Mutating a nanobody against an antibiotic biosynthesis monooxygenase

The starting design is a nanobody that lays its CDR loops against a largely helical patch of an antibiotic biosynthesis monooxygenase from Betaproteobacteria. Nothing here was made or assayed; all structures and binding effects are computed.

Target sequence: MITATFIFDKKQFDDQFHALDKLIADAARASTDYLGEETWENPTSGRISTVYYWRTEIGLRELMVNPHHLEAKRRYSEWLSGYRVEIAKVLRCYGDGLLSSTVELSEMITTA

Starting nanobody: EVQLVESGGGLVQAGGSLRLSCVASGIDISDILMAWYRQPPGNERDWVATILGSSTYYADSVKGRFTVSRDNAKNTLYLQMNSLEPEDTATYYCWDFDRDIWGQGTLVTVSS

Numbering is sequential along each chain, with no antibody scheme. The binder's CDR2 covers target Val65 with Thr50, Leu52 and Tyr57, and Leu52 also reaches target Arg61. CDR1 Leu33 meets target Met64, and framework Trp47 meets target Leu70. In CDR3, Phe97 lies against target His69, Leu70 and Lys73 and makes a backbone hydrogen bond to that lysine. Binder Trp95 also touches it, while Asp100 rests on target Tyr76. Each mutant is built on the current lead and compared with it.

T56I leaves computed binding about where it was. Neither threonine nor isoleucine at this CDR2 position holds a steady contact with the target. A salt bridge appears between binder Asp31 and target Arg61, but the starting design remains the lead.

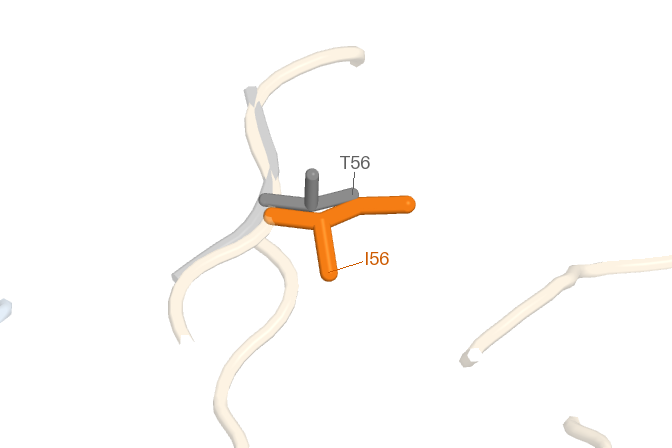
T56I, with no target residue near enough to draw; close-ups show old side chains in gray, new ones in orange and target residues in blue. Each close-up shows one of several predicted models, with close polar atoms joined by dashes; the text goes by what most predictions agree on, which may be fewer bonds.

F97Q brings a large predicted loss. The mutant cannot be placed reliably, so there are no new contacts to read. A polar amide is probably a poor substitute for a ring that covers target His69, Leu70 and Lys73.

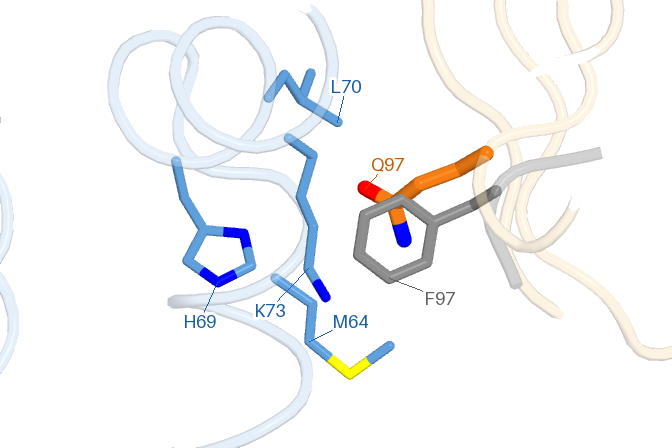
F97Q with target Met64, His69, Leu70 and Lys73.

With L52R, computed binding goes down sharply, and again no dependable pose emerges. The leucine lay against target Arg61 and Val65, so arginine plausibly fails by bringing positive charge to a spot that is already positive and partly greasy.

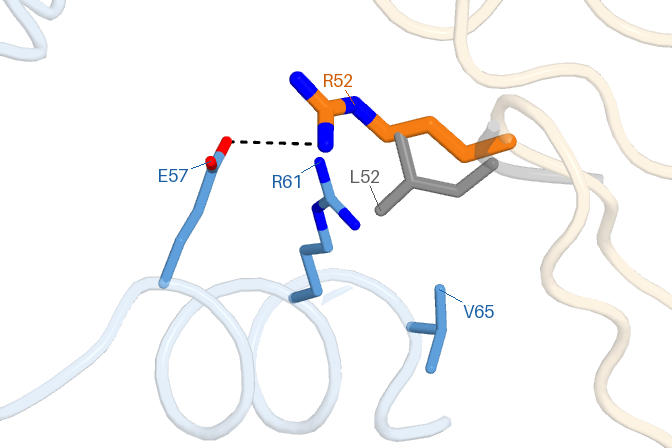
L52R with target Glu57, Arg61 and Val65.

L52W is superior by the score and becomes the current lead. Tryptophan keeps target Arg61 and Val65 and adds Met64. Elsewhere, binder Leu33 reaches target Val65 and the Asp31 salt bridge forms. The broad indole likely suits the long arginine and methionine side chains, which offer more surface than leucine can cover.

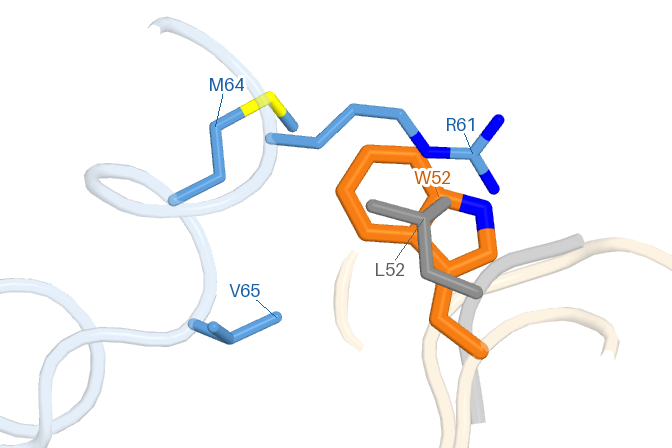
L52W with target Arg61, Met64 and Val65.

W52Y/W95E is far inferior by the score, with no trustworthy placement. It shrinks the CDR2 ring and puts a carboxylate where CDR3 Trp95 covers target Leu70, Lys73 and Arg74. An acid might seem to suit those basic residues, but it gives up much nonpolar surface. Either mutation could be responsible.

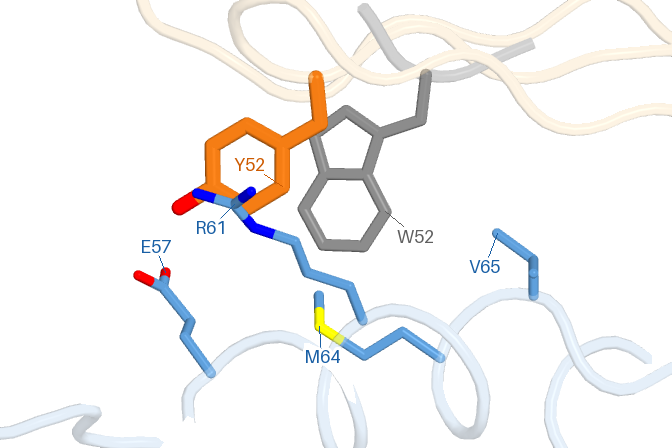
W52Y with target Glu57, Arg61, Met64 and Val65.

W52Q/F97R also gives a large predicted loss and an uncertain pose. Two aromatic rings that touch target Met64 become polar side chains, and the new arginine would sit near target Lys73. Lost packing and charge repulsion are both plausible, but cannot be separated.

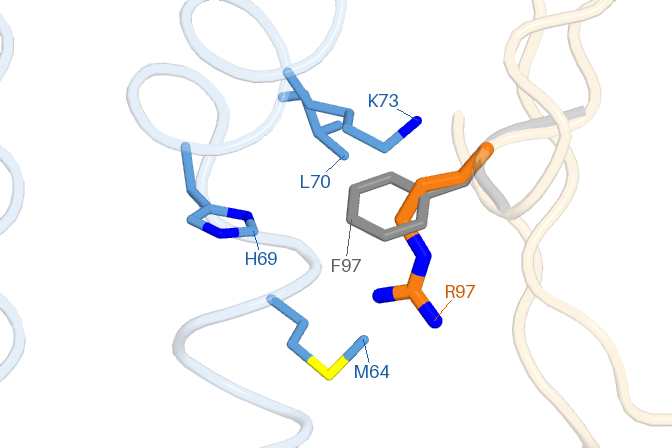
F97R laid onto the earlier design's pose, with target Met64, His69, Leu70 and Lys73.

Computed binding goes down with Y57I. Isoleucine touches target Val65 just as tyrosine did, while binder Thr50 gains target Leu70 and binder Asp98 gains a backbone hydrogen bond to target Lys73. These contacts do not explain the loss, and the lead keeps its tyrosine.

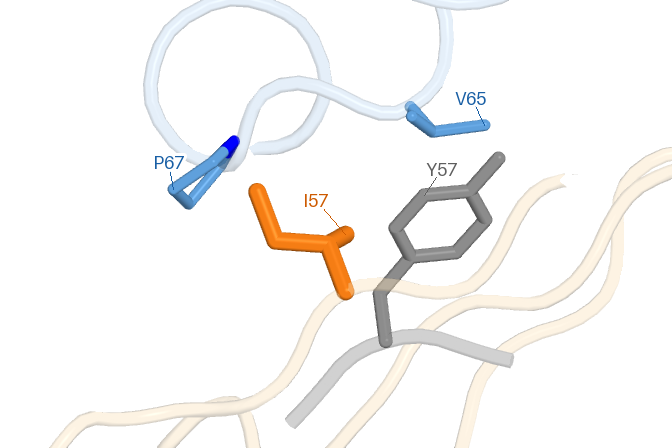
Y57I with target Val65 and Pro67.

S55A/Y57A yields a predicted gain and takes over as the current lead. Ser55 had no steady partner, whereas Ala55 nestles against target Arg61, Glu62 and Val65, and Ala57 still reaches that valine. Binder Leu33 and Trp47 let go of target Leu70, and Trp52 of Val65. The Thr50 and Asp98 contacts seen with Y57I appear here too, so they alone cannot account for the gain. Small side chains may let CDR2 settle closer to the helix, though neither alanine is tried alone.

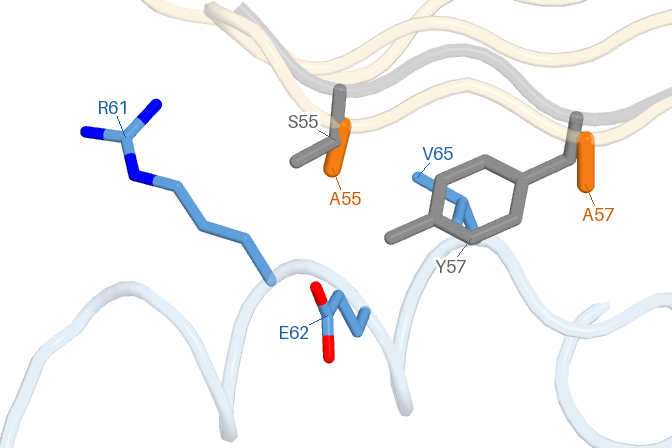
S55A/Y57A with target Arg61, Glu62 and Val65, the old binder laid onto the new pose.

For D31G, the result is a large predicted loss. Glycine in CDR1 makes no lasting contact, and the salt bridge to target Arg61 is gone. Binder Leu33 and Trp47 regain target Leu70 without making up for it. The charge pair seems important, although glycine may also loosen the loop.

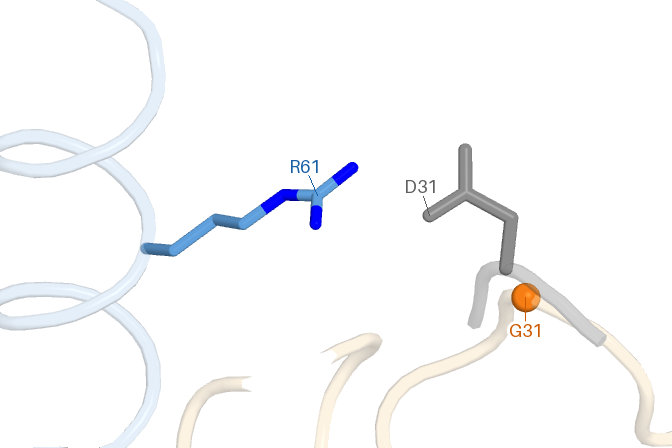
D31G with target Arg61.

T50I/F97T sends computed binding steeply down. Ile50 adds target Pro67 to the Val65 and Leu70 that threonine touched. Thr97 hydrogen-bonds to target Lys73 but abandons Met64, His69 and Leu70, and binder Asp98 trades its backbone bond to the lysine for a salt bridge. The missing ring is the likelier culprit, though Ile50 may contribute.

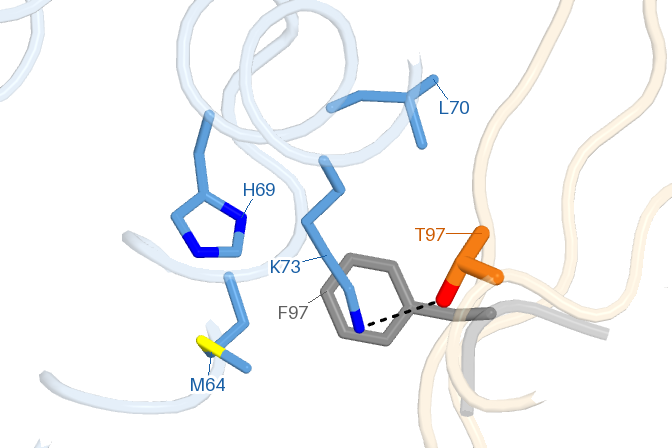
F97T with target Met64, His69, Leu70 and Lys73.

W52L/F97Y is inferior by the score. Leu52 touches target Arg61 and Met64 as the tryptophan did, though binder Leu33 loses target Val65. Tyr97 gains a hydrogen bond to target His69 but gives up Met64 and Leu70. Both mutations may reduce nonpolar burial.

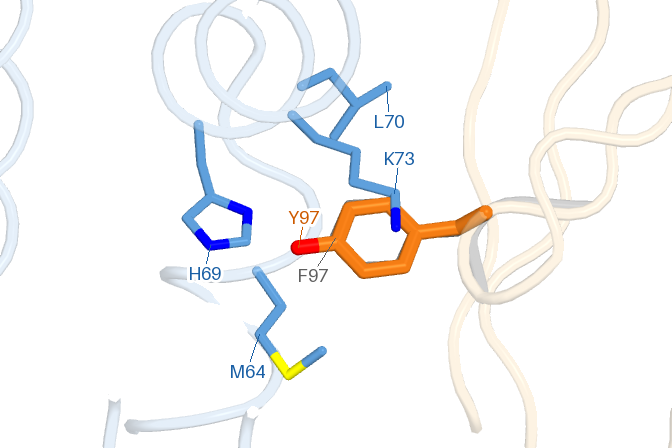
F97Y, from the double mutant, with target Met64, His69, Leu70 and Lys73.

F97Y alone is likewise a predicted loss. With Trp52 in place, the tyrosine keeps target Met64, His69 and Lys73 and again hydrogen-bonds to the histidine, but Leu70 still drops away. The hydroxyl is therefore costly by itself, perhaps because satisfying it draws the ring off the leucine.

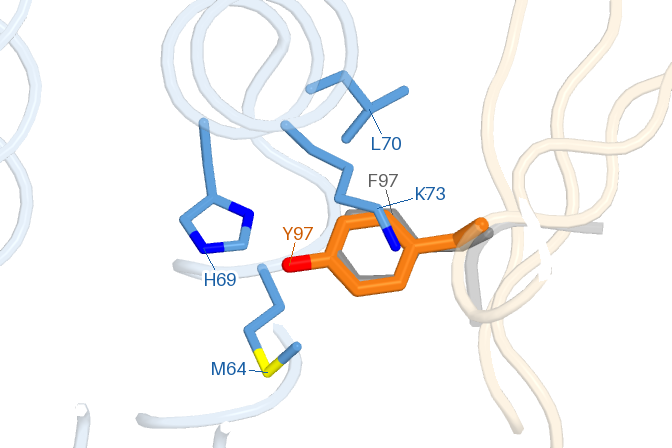
F97Y with target Met64, His69, Leu70 and Lys73.

Under F97M, computed binding falls a long way. Methionine retains target His69 and Lys73 but misses Met64 and Leu70, and the backbone bonds from binder positions 97 and 98 both disappear. Binder Leu33 and Trp47 pick up target Leu70, and Trp52 reaches Ile87 on a target strand, to no avail. Hydrophobicity alone seems insufficient here without the flat, rigid ring.

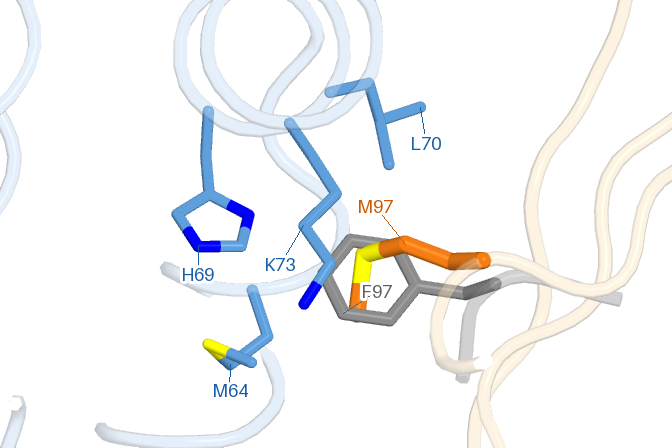
F97M with target Met64, His69, Leu70 and Lys73.

G53T/A55F proves far inferior by the score. Gly53 only grazed target Arg61, while Thr53 hydrogen-bonds to it, and Phe55 meets the same residues as alanine. However, the binder loses the Asp31 salt bridge, the Asp98 backbone bond and Trp95's contact with target Leu70. Extra bulk in CDR2 may be shifting the whole interface.

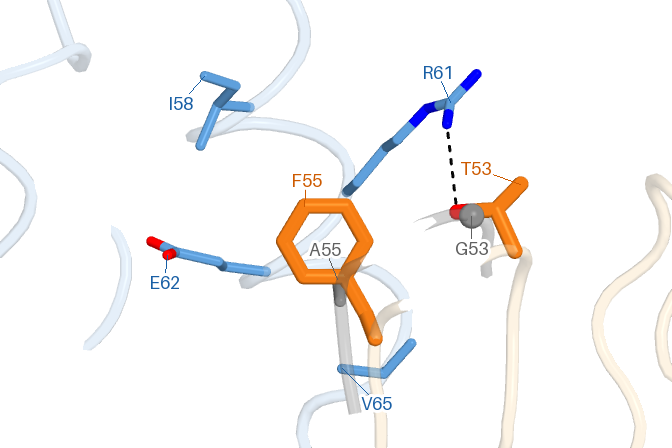
G53T/A55F with target Ile58, Arg61, Glu62 and Val65.

With T50S/T56I, computed binding goes up, and both mutations enter the current lead. Ser50 stays against target Val65 and adds a hydrogen bond to its backbone, while binder Leu33 takes over the target Leu70 contact that Thr50 had. Position 56 only brushes the valine before and after. Since T56I made little difference earlier, serine is the likelier source of the gain, but it is not isolated.

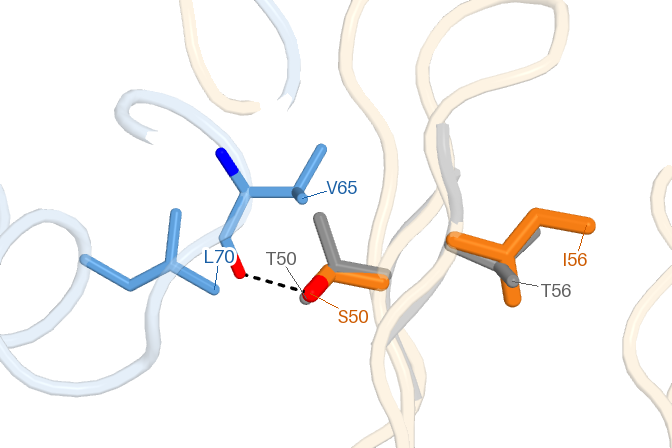
T50S/T56I with target Val65 and Leu70.

D31F/G53S produces a large predicted loss. Phe31 finds no stable partner, and Ser53 forms a hydrogen bond to target Arg61, which the glycine only skimmed. As with G53T/A55F, a neutral bond to the arginine arrives while the salt bridge leaves, and it appears a poor exchange. Losing the glycine could also matter.

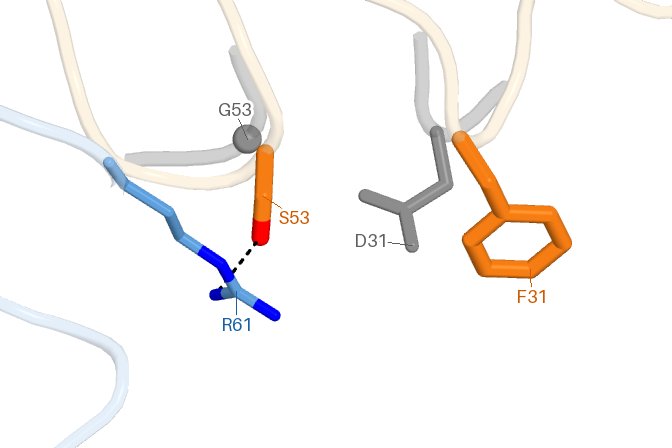
D31F/G53S with target Arg61.

L33Y/F97H is inferior by the score. Tyr33 hydrogen-bonds to the backbone of target Met64 and His97 to target His69, yet neither keeps target Leu70, and His97 also leaves Met64. Binder Ser50 loses its hydrogen bond, and binder Tyr37 and Trp95 part from target Arg74. The new polar bonds apparently do not repay these losses.

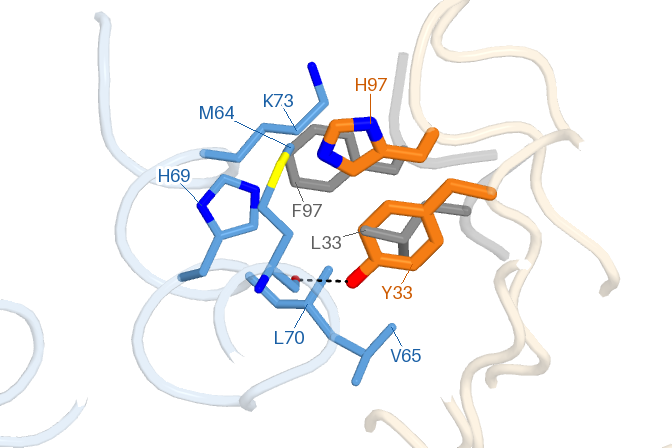
L33Y/F97H with target Met64, Val65, His69, Leu70 and Lys73.

Computed binding goes down heavily with S50H/W52Y. His50 touches target Val65 without serine's bond to its backbone, while Tyr52 keeps target Arg61 and Met64 and adds Val65. Binder Leu33, Trp47 and Ala55 lose target Leu70, Pro67 and Arg61, respectively. Histidine may crowd the site, but W52Y has now appeared in two losing mutants and could share the blame.

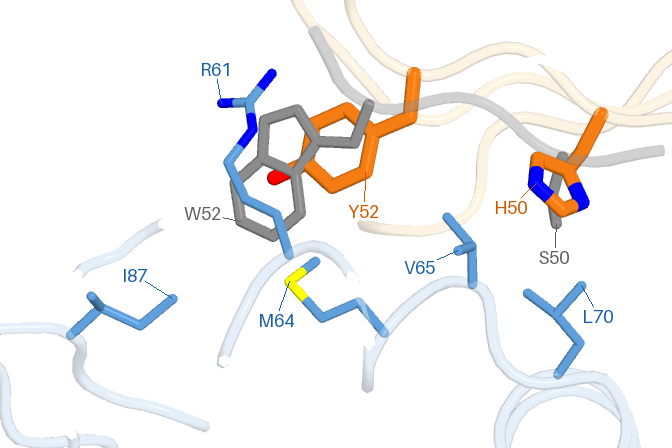
S50H/W52Y with target Arg61, Met64, Val65, Leu70 and Ile87.

The best design overall carries T50S/L52W/S55A/T56I/Y57A. It is far superior to the start by the score, and its interface is modelled with confidence.

Final nanobody: EVQLVESGGGLVQAGGSLRLSCVASGIDISDILMAWYRQPPGNERDWVASIWGSAIAYADSVKGRFTVSRDNAKNTLYLQMNSLEPEDTATYYCWDFDRDIWGQGTLVTVSS

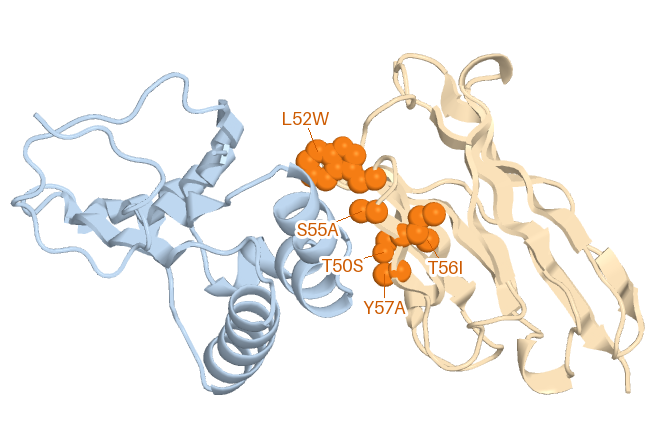
The final complex, with the target pale blue, the binder pale orange and side chains that differ from the start as orange spheres.

Against this target, the predictions favor nonpolar cover over Met64, Val65 and Leu70, with a few well-placed polar bonds. Binder position 97 does best as phenylalanine, spanning target Met64, His69, Leu70 and Lys73, with the backbones of 97 and 98 bonded to that lysine. Position 52 favors tryptophan against target Arg61 and Met64, and position 31 an aspartate to pair with the arginine. Around target Val65, small residues fare best: serine at 50, and alanines at 55 and 57, with glycine retained at 53. Position 56 seems to matter little. Binder Leu33 and Trp95 complete the cover, supported by framework Trp47 at target Pro67 and Leu70 and by Tyr37 and Trp102 at target Arg74, though none of these is mutated alone.

The predictions argue against positive charge beside target Arg61, added bulk at binder positions 50, 53 and 55 (tried only in pairs), and any new hydrogen bond that costs the Asp31 salt bridge or Phe97's contact with target Leu70.